User: My target is a putative toxin-antitoxin system toxin component of the PIN family, from the Terrabacteria group. How does my 88-residue minibinder sit on it?

Target: MKVVADTNVLVSAFIFPGGAPEAFYRLVFERRIELVSSRPLLAELGRVLCDKFDWEPQRAQRALEQIVRLADIVDPSECVADVEADHDDNRVLEAAAEGGVDMIVSGDRHLLELGSWRGIPVQAPAAFLARRSQDRA

Starting design: MPTREFEVQGQEFRVELEEEDGRLRVKATNKTTGEVKEKLLSPSYIEELKKNGITLEDFVKDPRAMVSLAATVGFPIDDSALQFEQMQ

Folding the sequences together gives this model.
Amino acid sequence: MKVVADTNVLVSAFIFPGGAPEAFYRLVFERRIELVSSRPLLAELGRVLCDKFDWEPQRAQRALEQIVRLADIVDPSECVADVEADHDDNRVLEAAAEGGVDMIVSGDRHLLELGSWRGIPVQAPAAFLARRSQDRA
Amino acid sequence: MPTREFEVQGQEFRVELEEEDGRLRVKATNKTTGEVKEKLLSPSYIEELKKNGITLEDFVKDPRAMVSLAATVGFPIDDSALQFEQMQ
């Protein structure tokens, strides 16, 4: 299963362990699901960790390097503007299209309200994990 | 004042948390060496804690989060967020 995650899911996984975002990222880390990312998404993650959560650049760089080792890094050719209220959400959609993902994992209201985008479902981390547990049972 | 003690890499730490003007103040002490690091972090920590309904008393109870804060204030320790093999 290929997935893309919004930046806040990854930030929450690194900052607030013990919740659904961390459990989601653990599946990526253990290579049980395939994460898709892109240079714009990696750049956003690095900025948020440093600028909003006071991480030293070298520490943020190590987190980005871990993701690069785990993820399929795509280079979106399509410029998506389907979410007018949040340009960063469009970077998630662009990566989703380029990577051919099965799911978009997001806690963002704008993305969640889409329900699905181009046939790709959008789910919060907790909903994704609950569905996965049922599918494996 | 929410406080947590923990051990990581064979050294004992204490982390003390305080909210100061909408920001998270973190005081981390390496009790083994006596070194103290203190930092007033950005407003984003408090904003995200409130958004998720997490009090400082709740936050301090998670030792992986406290190891991460000790790293954030400058201690050269392995960050639990990046090394799941050590967080059994």
């Amino acid at each position: 299963m290929k997935v893309v995650a919004d930046t806040n899911v990854l930030v929450s996984a690194f900052i607030f362990p013990g919740g659904a975002p961390e459990a989601f990222y653990r599946l990526v880390f253990e290579r049980r699901i395939e994460l898709v990312s892109s240079r714009p998404l990696l750049a956003e993650l690095g900025r948020v960790l440093c600028d909003k959560f006071d991480w030293e650049p070298q520490r943020a760089q190590r987190a980005l390097e871990q993701i690069v080792r785990l993820a399929d890094i795509v280079d979106p050719s399509e410029c998506v503007a389907d979410v007018e209220a949040d340009h960063d959400d469009n970077r998630v959609l662009e990566a989703a299209a380029e990577g051919g993902v099965d799911m978009i994992v997001s806690g963002d209201r704008h993305l969640l309200e889409l329900g699905s985008w181009r046939g790709i479902p959008v789910q919060a981390p907790a909903a994704f994990l609950a569905r996965r547990s049922q599918d494996r049972a | 004042m929410p406080t947590r003690e923990f051990e990581v890499q064979g050294q004992e730490f204490r982390v003390e948390l305080e909210e100061e003007d909408g920001r998270l103040r973190v005081k981390a002490t390496n009790k083994t060496t006596g070194e103290v690091k203190e930092k007033l972090l950005s407003p984003s920590y408090i904003e995200e804690l409130k958004k998720n309904g997490i009090t400082l008393e709740d936050f301090v109870k998670d030792p992986r989060a406290m190891v991460s804060l000790a790293a954030t204030v400058g201690f050269p320790i392995d960050d639990s967020a990046l090394q799941f093999e050590q967080m059994q």

Advisor: Every structure and binding effect here is computed, not measured. The binder's Y45, E48, L49 and F59 gather around the target's I15, F16 and F53, while binder residues 41 to 44 follow target K52 to D54. Helix 3 reaches target P17, E22 and R59, and the binder's L82 and F84 lie against target helices.

User: What verdict would you give S44Y+A65L?

Advisor: Unfavourable; predicted binding goes down. In helix 1, Y44 still touches target K52 and F53 but loses serine's hydrogen bond to the K52 backbone. L65 meets target P17 as alanine did. The lost bond may matter, though either change could be responsible. The start remains the working design, which only an improved candidate replaces.

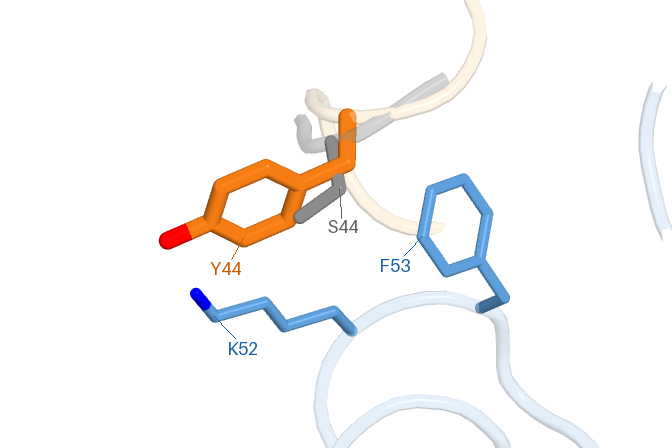
S44Y beside target K52 and F53, with the old side chain gray, the new one orange and target residues blue. In every panel, a dashed line is a polar contact in that particular model; a bond that most other predictions lack is treated as absent in the text.

User: Does F59K impair binding?

Advisor: Yes, it is predicted to. In helix 2, F59 rests against target F16, whereas lysine hydrogen-bonds to the target's I15 backbone. That bond apparently cannot replace the aromatic packing.

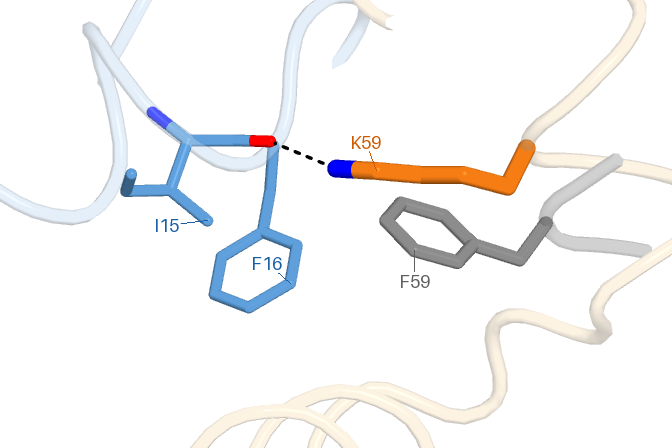
F59K beside target I15 and F16.

User: Is S44V+L49K favourable or unfavourable?

Advisor: Strongly unfavourable in the prediction, with no reliable placement of the binder. Valine cannot make serine's hydrogen bond to target K52, and lysine puts a charge where leucine covered target F16. Either could be costly.

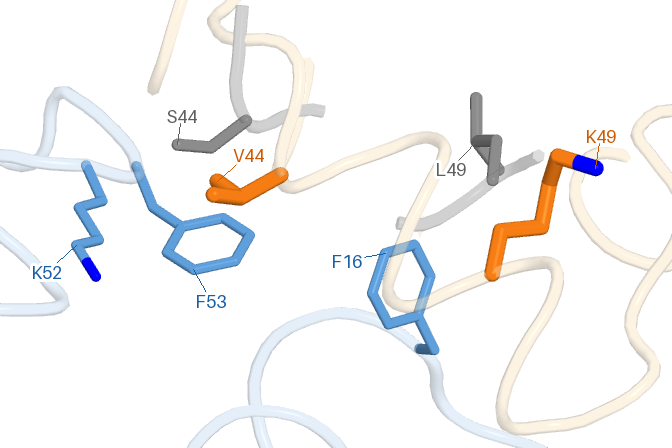
S44V+L49K with target F16, K52 and F53.

User: I'm deciding whether to order S42A. Does it bind better or worse?

Advisor: Neither; predicted binding is about the same. This loop residue trades its hydrogen bond to target K52 for packing and keeps its backbone bond to target D54, so the hydroxyl seems dispensable.

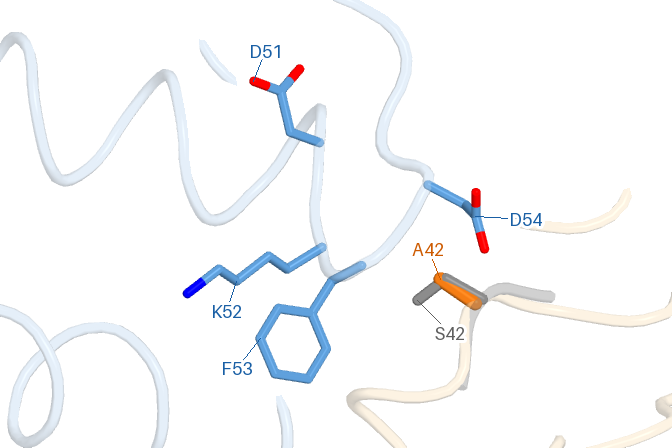
S42A beside target D51 to D54.

User: If the working design acquires D62S, which way does binding move?

Advisor: Upward, by prediction, and D62S is carried forward. Aspartate only grazes target P17 and G18, and serine only P17. The benefit may be indirect: binder Y45 gains contact with target F16 and binder L82 with target Q66, while binder R64 bonds to the target's A13 backbone and no longer crowds its like-charged R26.

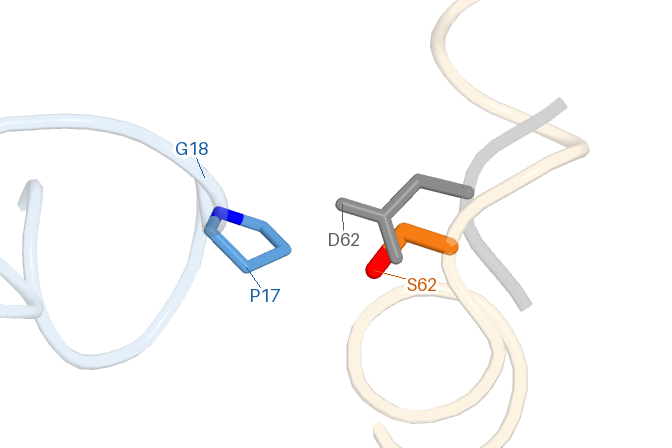
D62S near target P17 and G18.

User: What's the effect of T72D?

Advisor: Negative, with a large predicted drop. In helix 3, threonine lies against target D54 and hydrogen-bonds to target R59. Aspartate makes a salt bridge with R59, but both it and binder L41 lose the packing against D54. An acid probably sits poorly beside another acid.

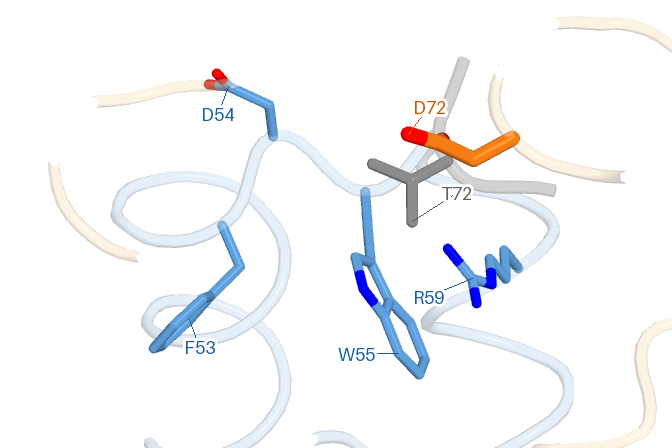
T72D among target F53, D54, W55 and R59.

User: What's your verdict on V60A?

Advisor: Neutral; computed binding is flat. Neither side chain holds a target contact from this helix 2 position, and V60 stays.

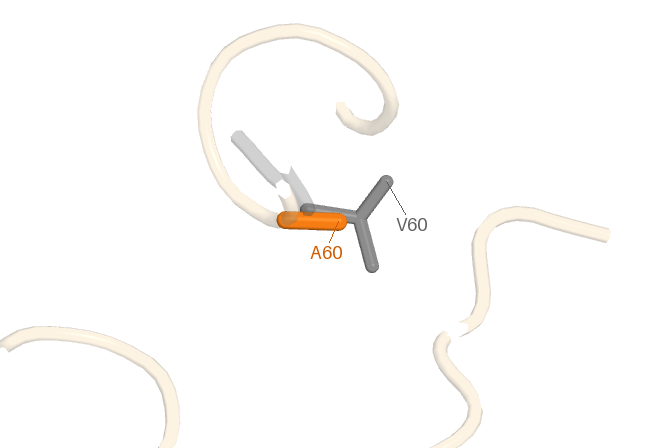
V60A, with no target residue near enough to draw.

User: Does T72Y impair binding?

Advisor: Yes, severely, in the prediction. Tyrosine touches target D54 and bonds to its backbone, but the hydrogen bond to target R59 goes, as does binder L41's contact with D54. Both replacements at 72 cost that L41 contact, suggesting that small, uncharged threonine fits its neighbours better.

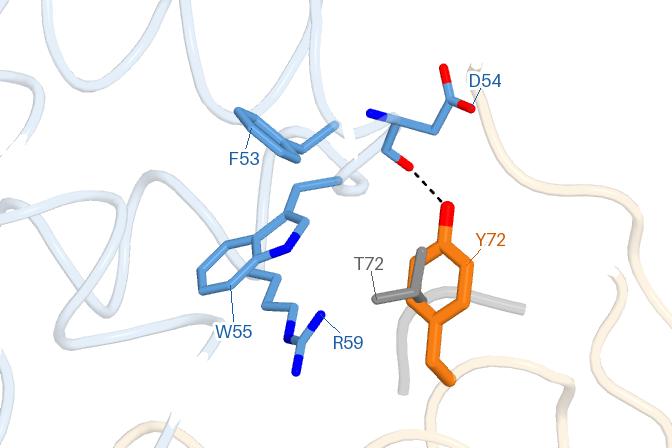
T72Y among target F53, D54, W55 and R59.

User: State whether L41F+A81R is favourable or unfavourable.

Advisor: Unfavourable; predicted binding falls sharply. F41 hardly reaches target D54, where leucine packed, and R81 gives up alanine's contact with target F14. Both loop sites may suit smaller residues, but this candidate cannot divide the blame.

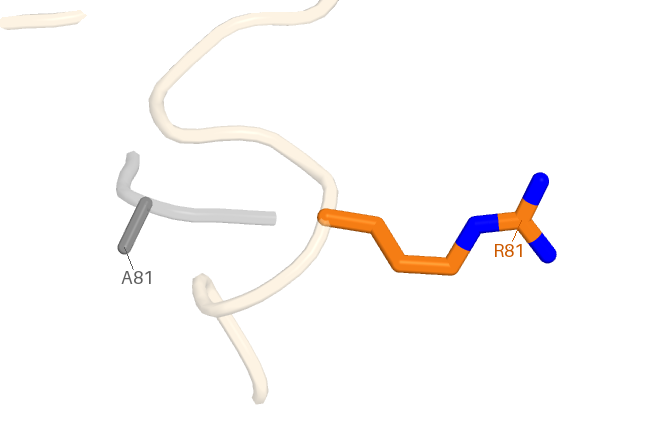
A81R, with the old binder laid onto the new pose and no target residue near enough to draw.

User: Would S68E+D79T bind better or worse than the working design?

Advisor: Worse; modelled binding drops. E68 replaces serine's side-chain hydrogen bond to target R59 with a salt bridge, while T79 loses aspartate's salt bridge and packing with that arginine. Moving the charge appears to be a poor trade.

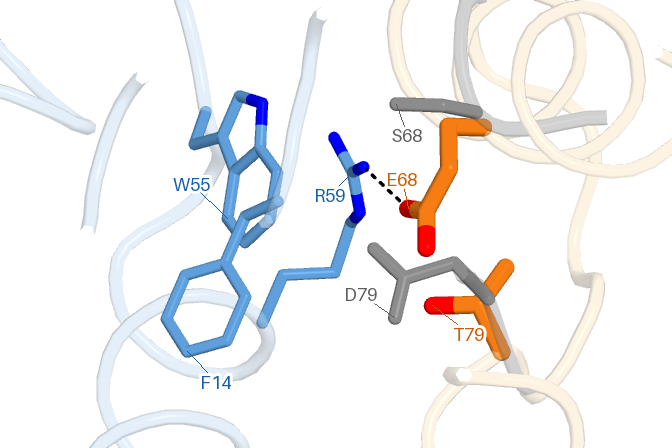
S68E+D79T with target F14, W55 and R59.

User: Which direction would binding move with F13Y+N52K?

Advisor: Upward, the prediction says, and both changes are kept. Binder N52 has no steady target contact, but the longer lysine reaches from helix 1 to hydrogen-bond with target S12 and lie against target F16. Binder position 13 makes no lasting contact either way. Lysine is the likelier contributor, though no candidate isolates it.

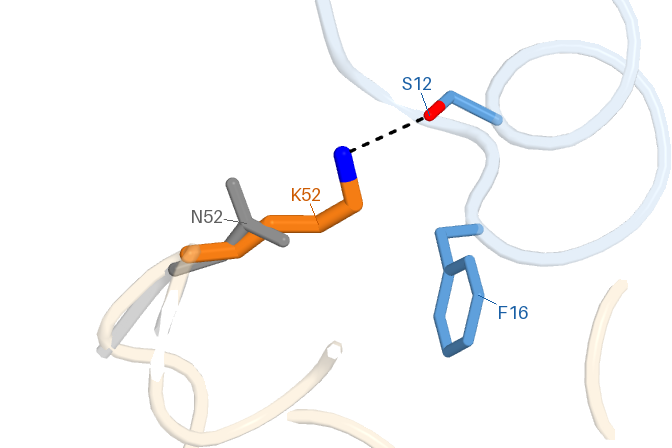
The binder's N52K beside target S12 and F16.

User: What does S42E do to binding?

Advisor: Nothing much, as predicted binding stays level. Glutamate keeps the backbone bond to target D54, loses the bond to target K52 and brings a like charge near D54. A new salt bridge from binder K39 to D54 may compensate.

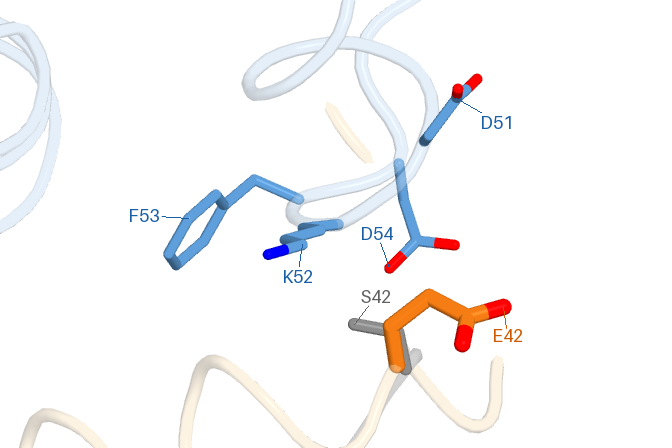
S42E beside target D51 to D54.

User: How would you judge S42N+R64K?

Advisor: Favourable; predicted binding goes up, and both join the working design. N42 exchanges serine's bond to target K52 for hydrogen bonds to the target's D51 backbone and D54, while keeping its own backbone bond. K64 preserves arginine's contact with target P17 and salt bridge to target E22. Binder D79 and L82 also pack more extensively, and neither change can take sole credit.

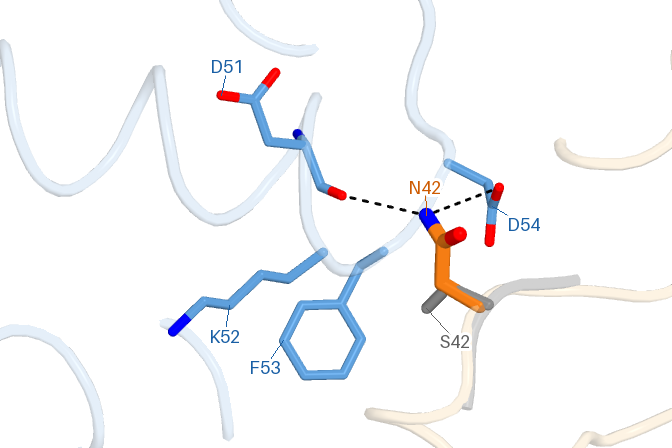
S42N beside target D51 to D54.

User: Does N42K impair binding?

Advisor: No; computed binding is left intact, and N42 stays. Lysine keeps asparagine's contacts except the side-chain hydrogen bond to target D54. That bond may be dispensable, or offset by the salt bridge binder K39 gains with D54.

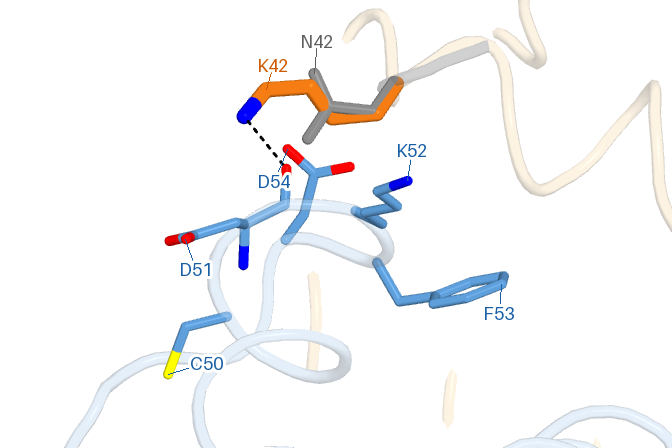
N42K beside target C50 to D54.

User: Is Y45L favourable or unfavourable?

Advisor: Unfavourable, by a wide predicted margin. Tyrosine spans target I15, F16 and F53 and hydrogen-bonds to the F53 backbone. Leucine loses I15 and that bond, and binder S44 and K52 lose hydrogen bonds too. The ring and hydroxyl probably help seat helix 1.

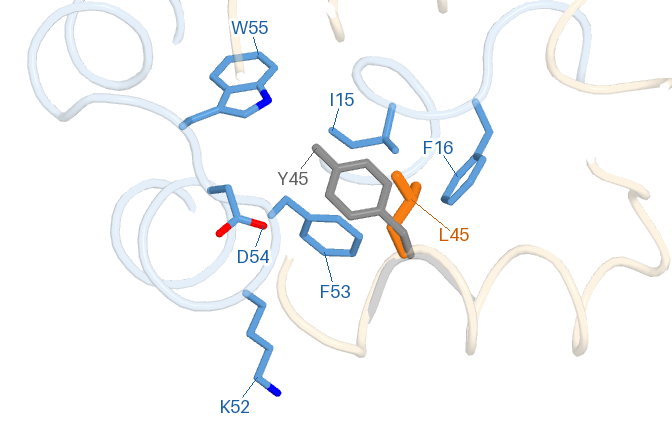
Y45L among target I15, F16 and K52 to W55.

User: If I order L41Y, should I expect better or worse binding?

Advisor: Far worse, by prediction. Tyrosine only brushes target D54, where leucine packed, and binder A81 loses contact with target F14 and W55. Like the candidate containing L41F, this suggests that an aromatic ring fits poorly here.

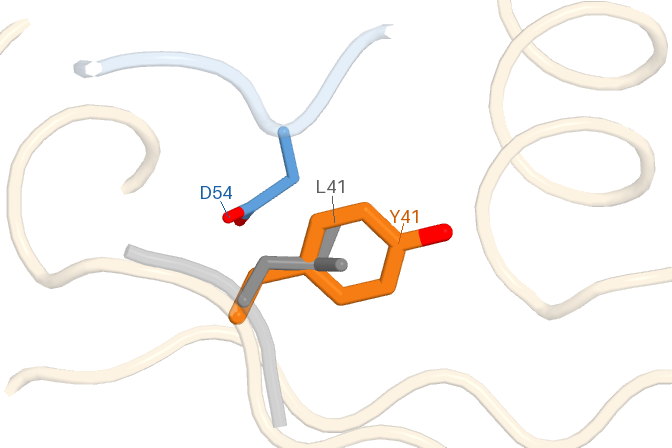
L41Y beside target D54.

User: Where would K39S move binding?

Advisor: Probably nowhere; the prediction stays flat. This strand 4 lysine only skims target D54, and serine makes no steady contact, so there seems little to lose.

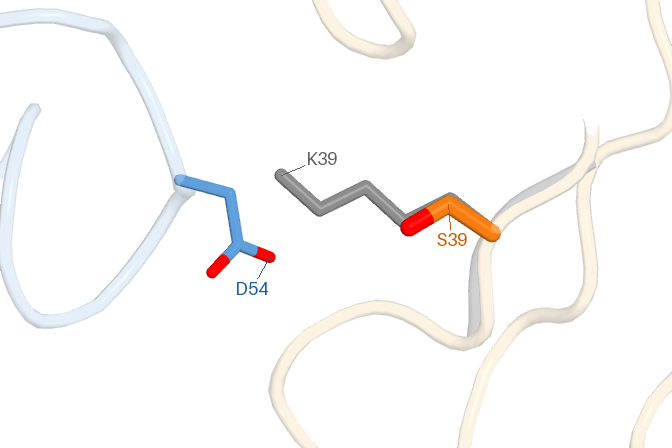
K39S near target D54.

User: What's the effect of A65E+F84M, briefly?

Advisor: Strongly negative for predicted binding. E65 brings a charge against the target's nonpolar I15 and P17. F84 lies against target F14, E22, Y25 and F29, whereas methionine meets only F29 and Q66 and loses the backbone bond to target R26. The binder also shifts position. The added charge, the lost ring or both could be responsible.

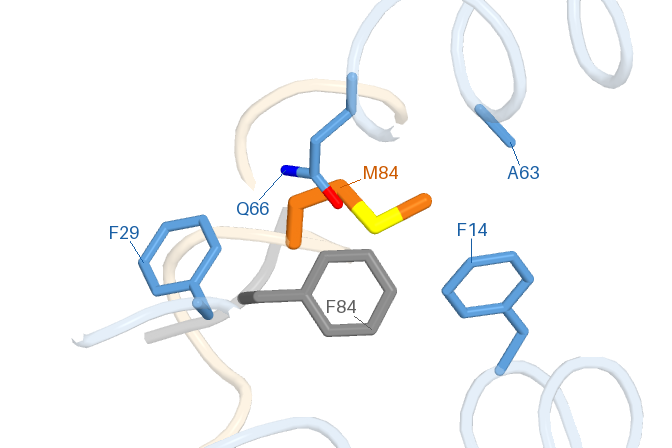
F84M with target F14, F29, A63 and Q66, the old binder laid onto the new pose.

User: What verdict does E85D get?

Advisor: Neutral; predicted binding is flat, so E85 stays. Glutamate scarcely meets target R26. D85 bonds to it through its backbone, but binder F84 loses its own such bond, perhaps an even exchange.

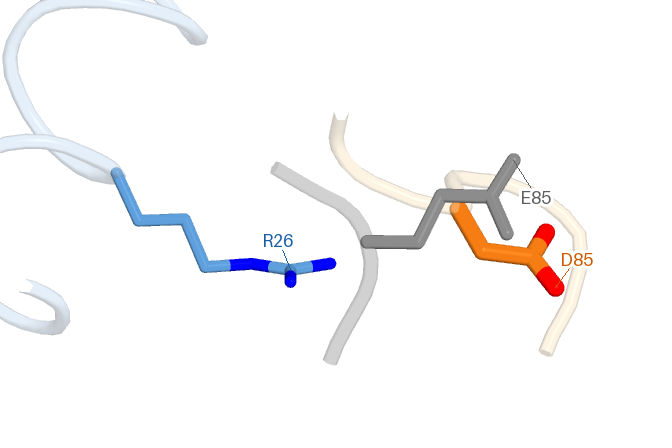
E85D beside target R26.

User: Which design comes out best overall?

Advisor: The one carrying F13Y+S42N+N52K+D62S+R64K. It is predicted to bind far better than the start, with a confidently modelled interface.

Final design: MPTREFEVQGQEYRVELEEEDGRLRVKATNKTTGEVKEKLLNPSYIEELKKKGITLEDFVKSPKAMVSLAATVGFPIDDSALQFEQMQ

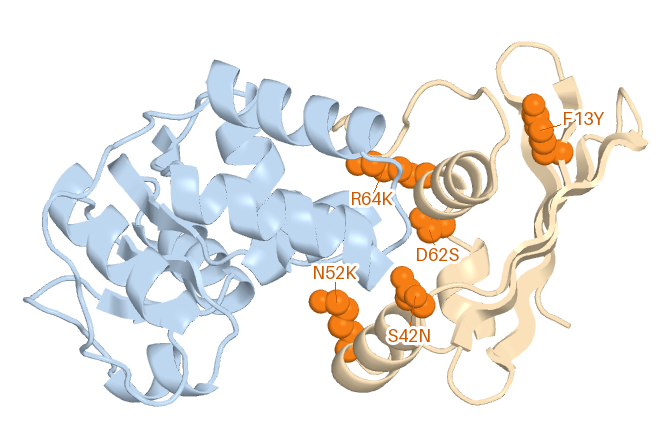
The final complex, with the target pale blue, the binder pale orange and side chains that differ from the start as orange spheres.

User: What does this target want from a binder?

Advisor: The predictions favour hydrophobic cover for the target's I15, F16 and F53: a hydrogen-bonding tyrosine at binder position 45, phenylalanine at 59, and probably leucine at 49 and lysine at 52. Around target D54 and R59, they favour binder L41 and a small, uncharged T72. They also prefer serine to aspartate at binder position 62.

Evidence from paired changes is less certain, but supports the binder's hydrogen-bonding S44 and S68, acidic D79 facing target R59, small A65 and A81, aromatic F84, and N42 together with K64. Binder positions 39, 42, 60 and 85 tolerate the replacements tried.

The predictions argue against rings at 41, an acid or a bulky residue at 72, and charges in place of the nonpolar side chains that meet the target. A new hydrogen bond or salt bridge is not expected to help reliably when it costs existing packing.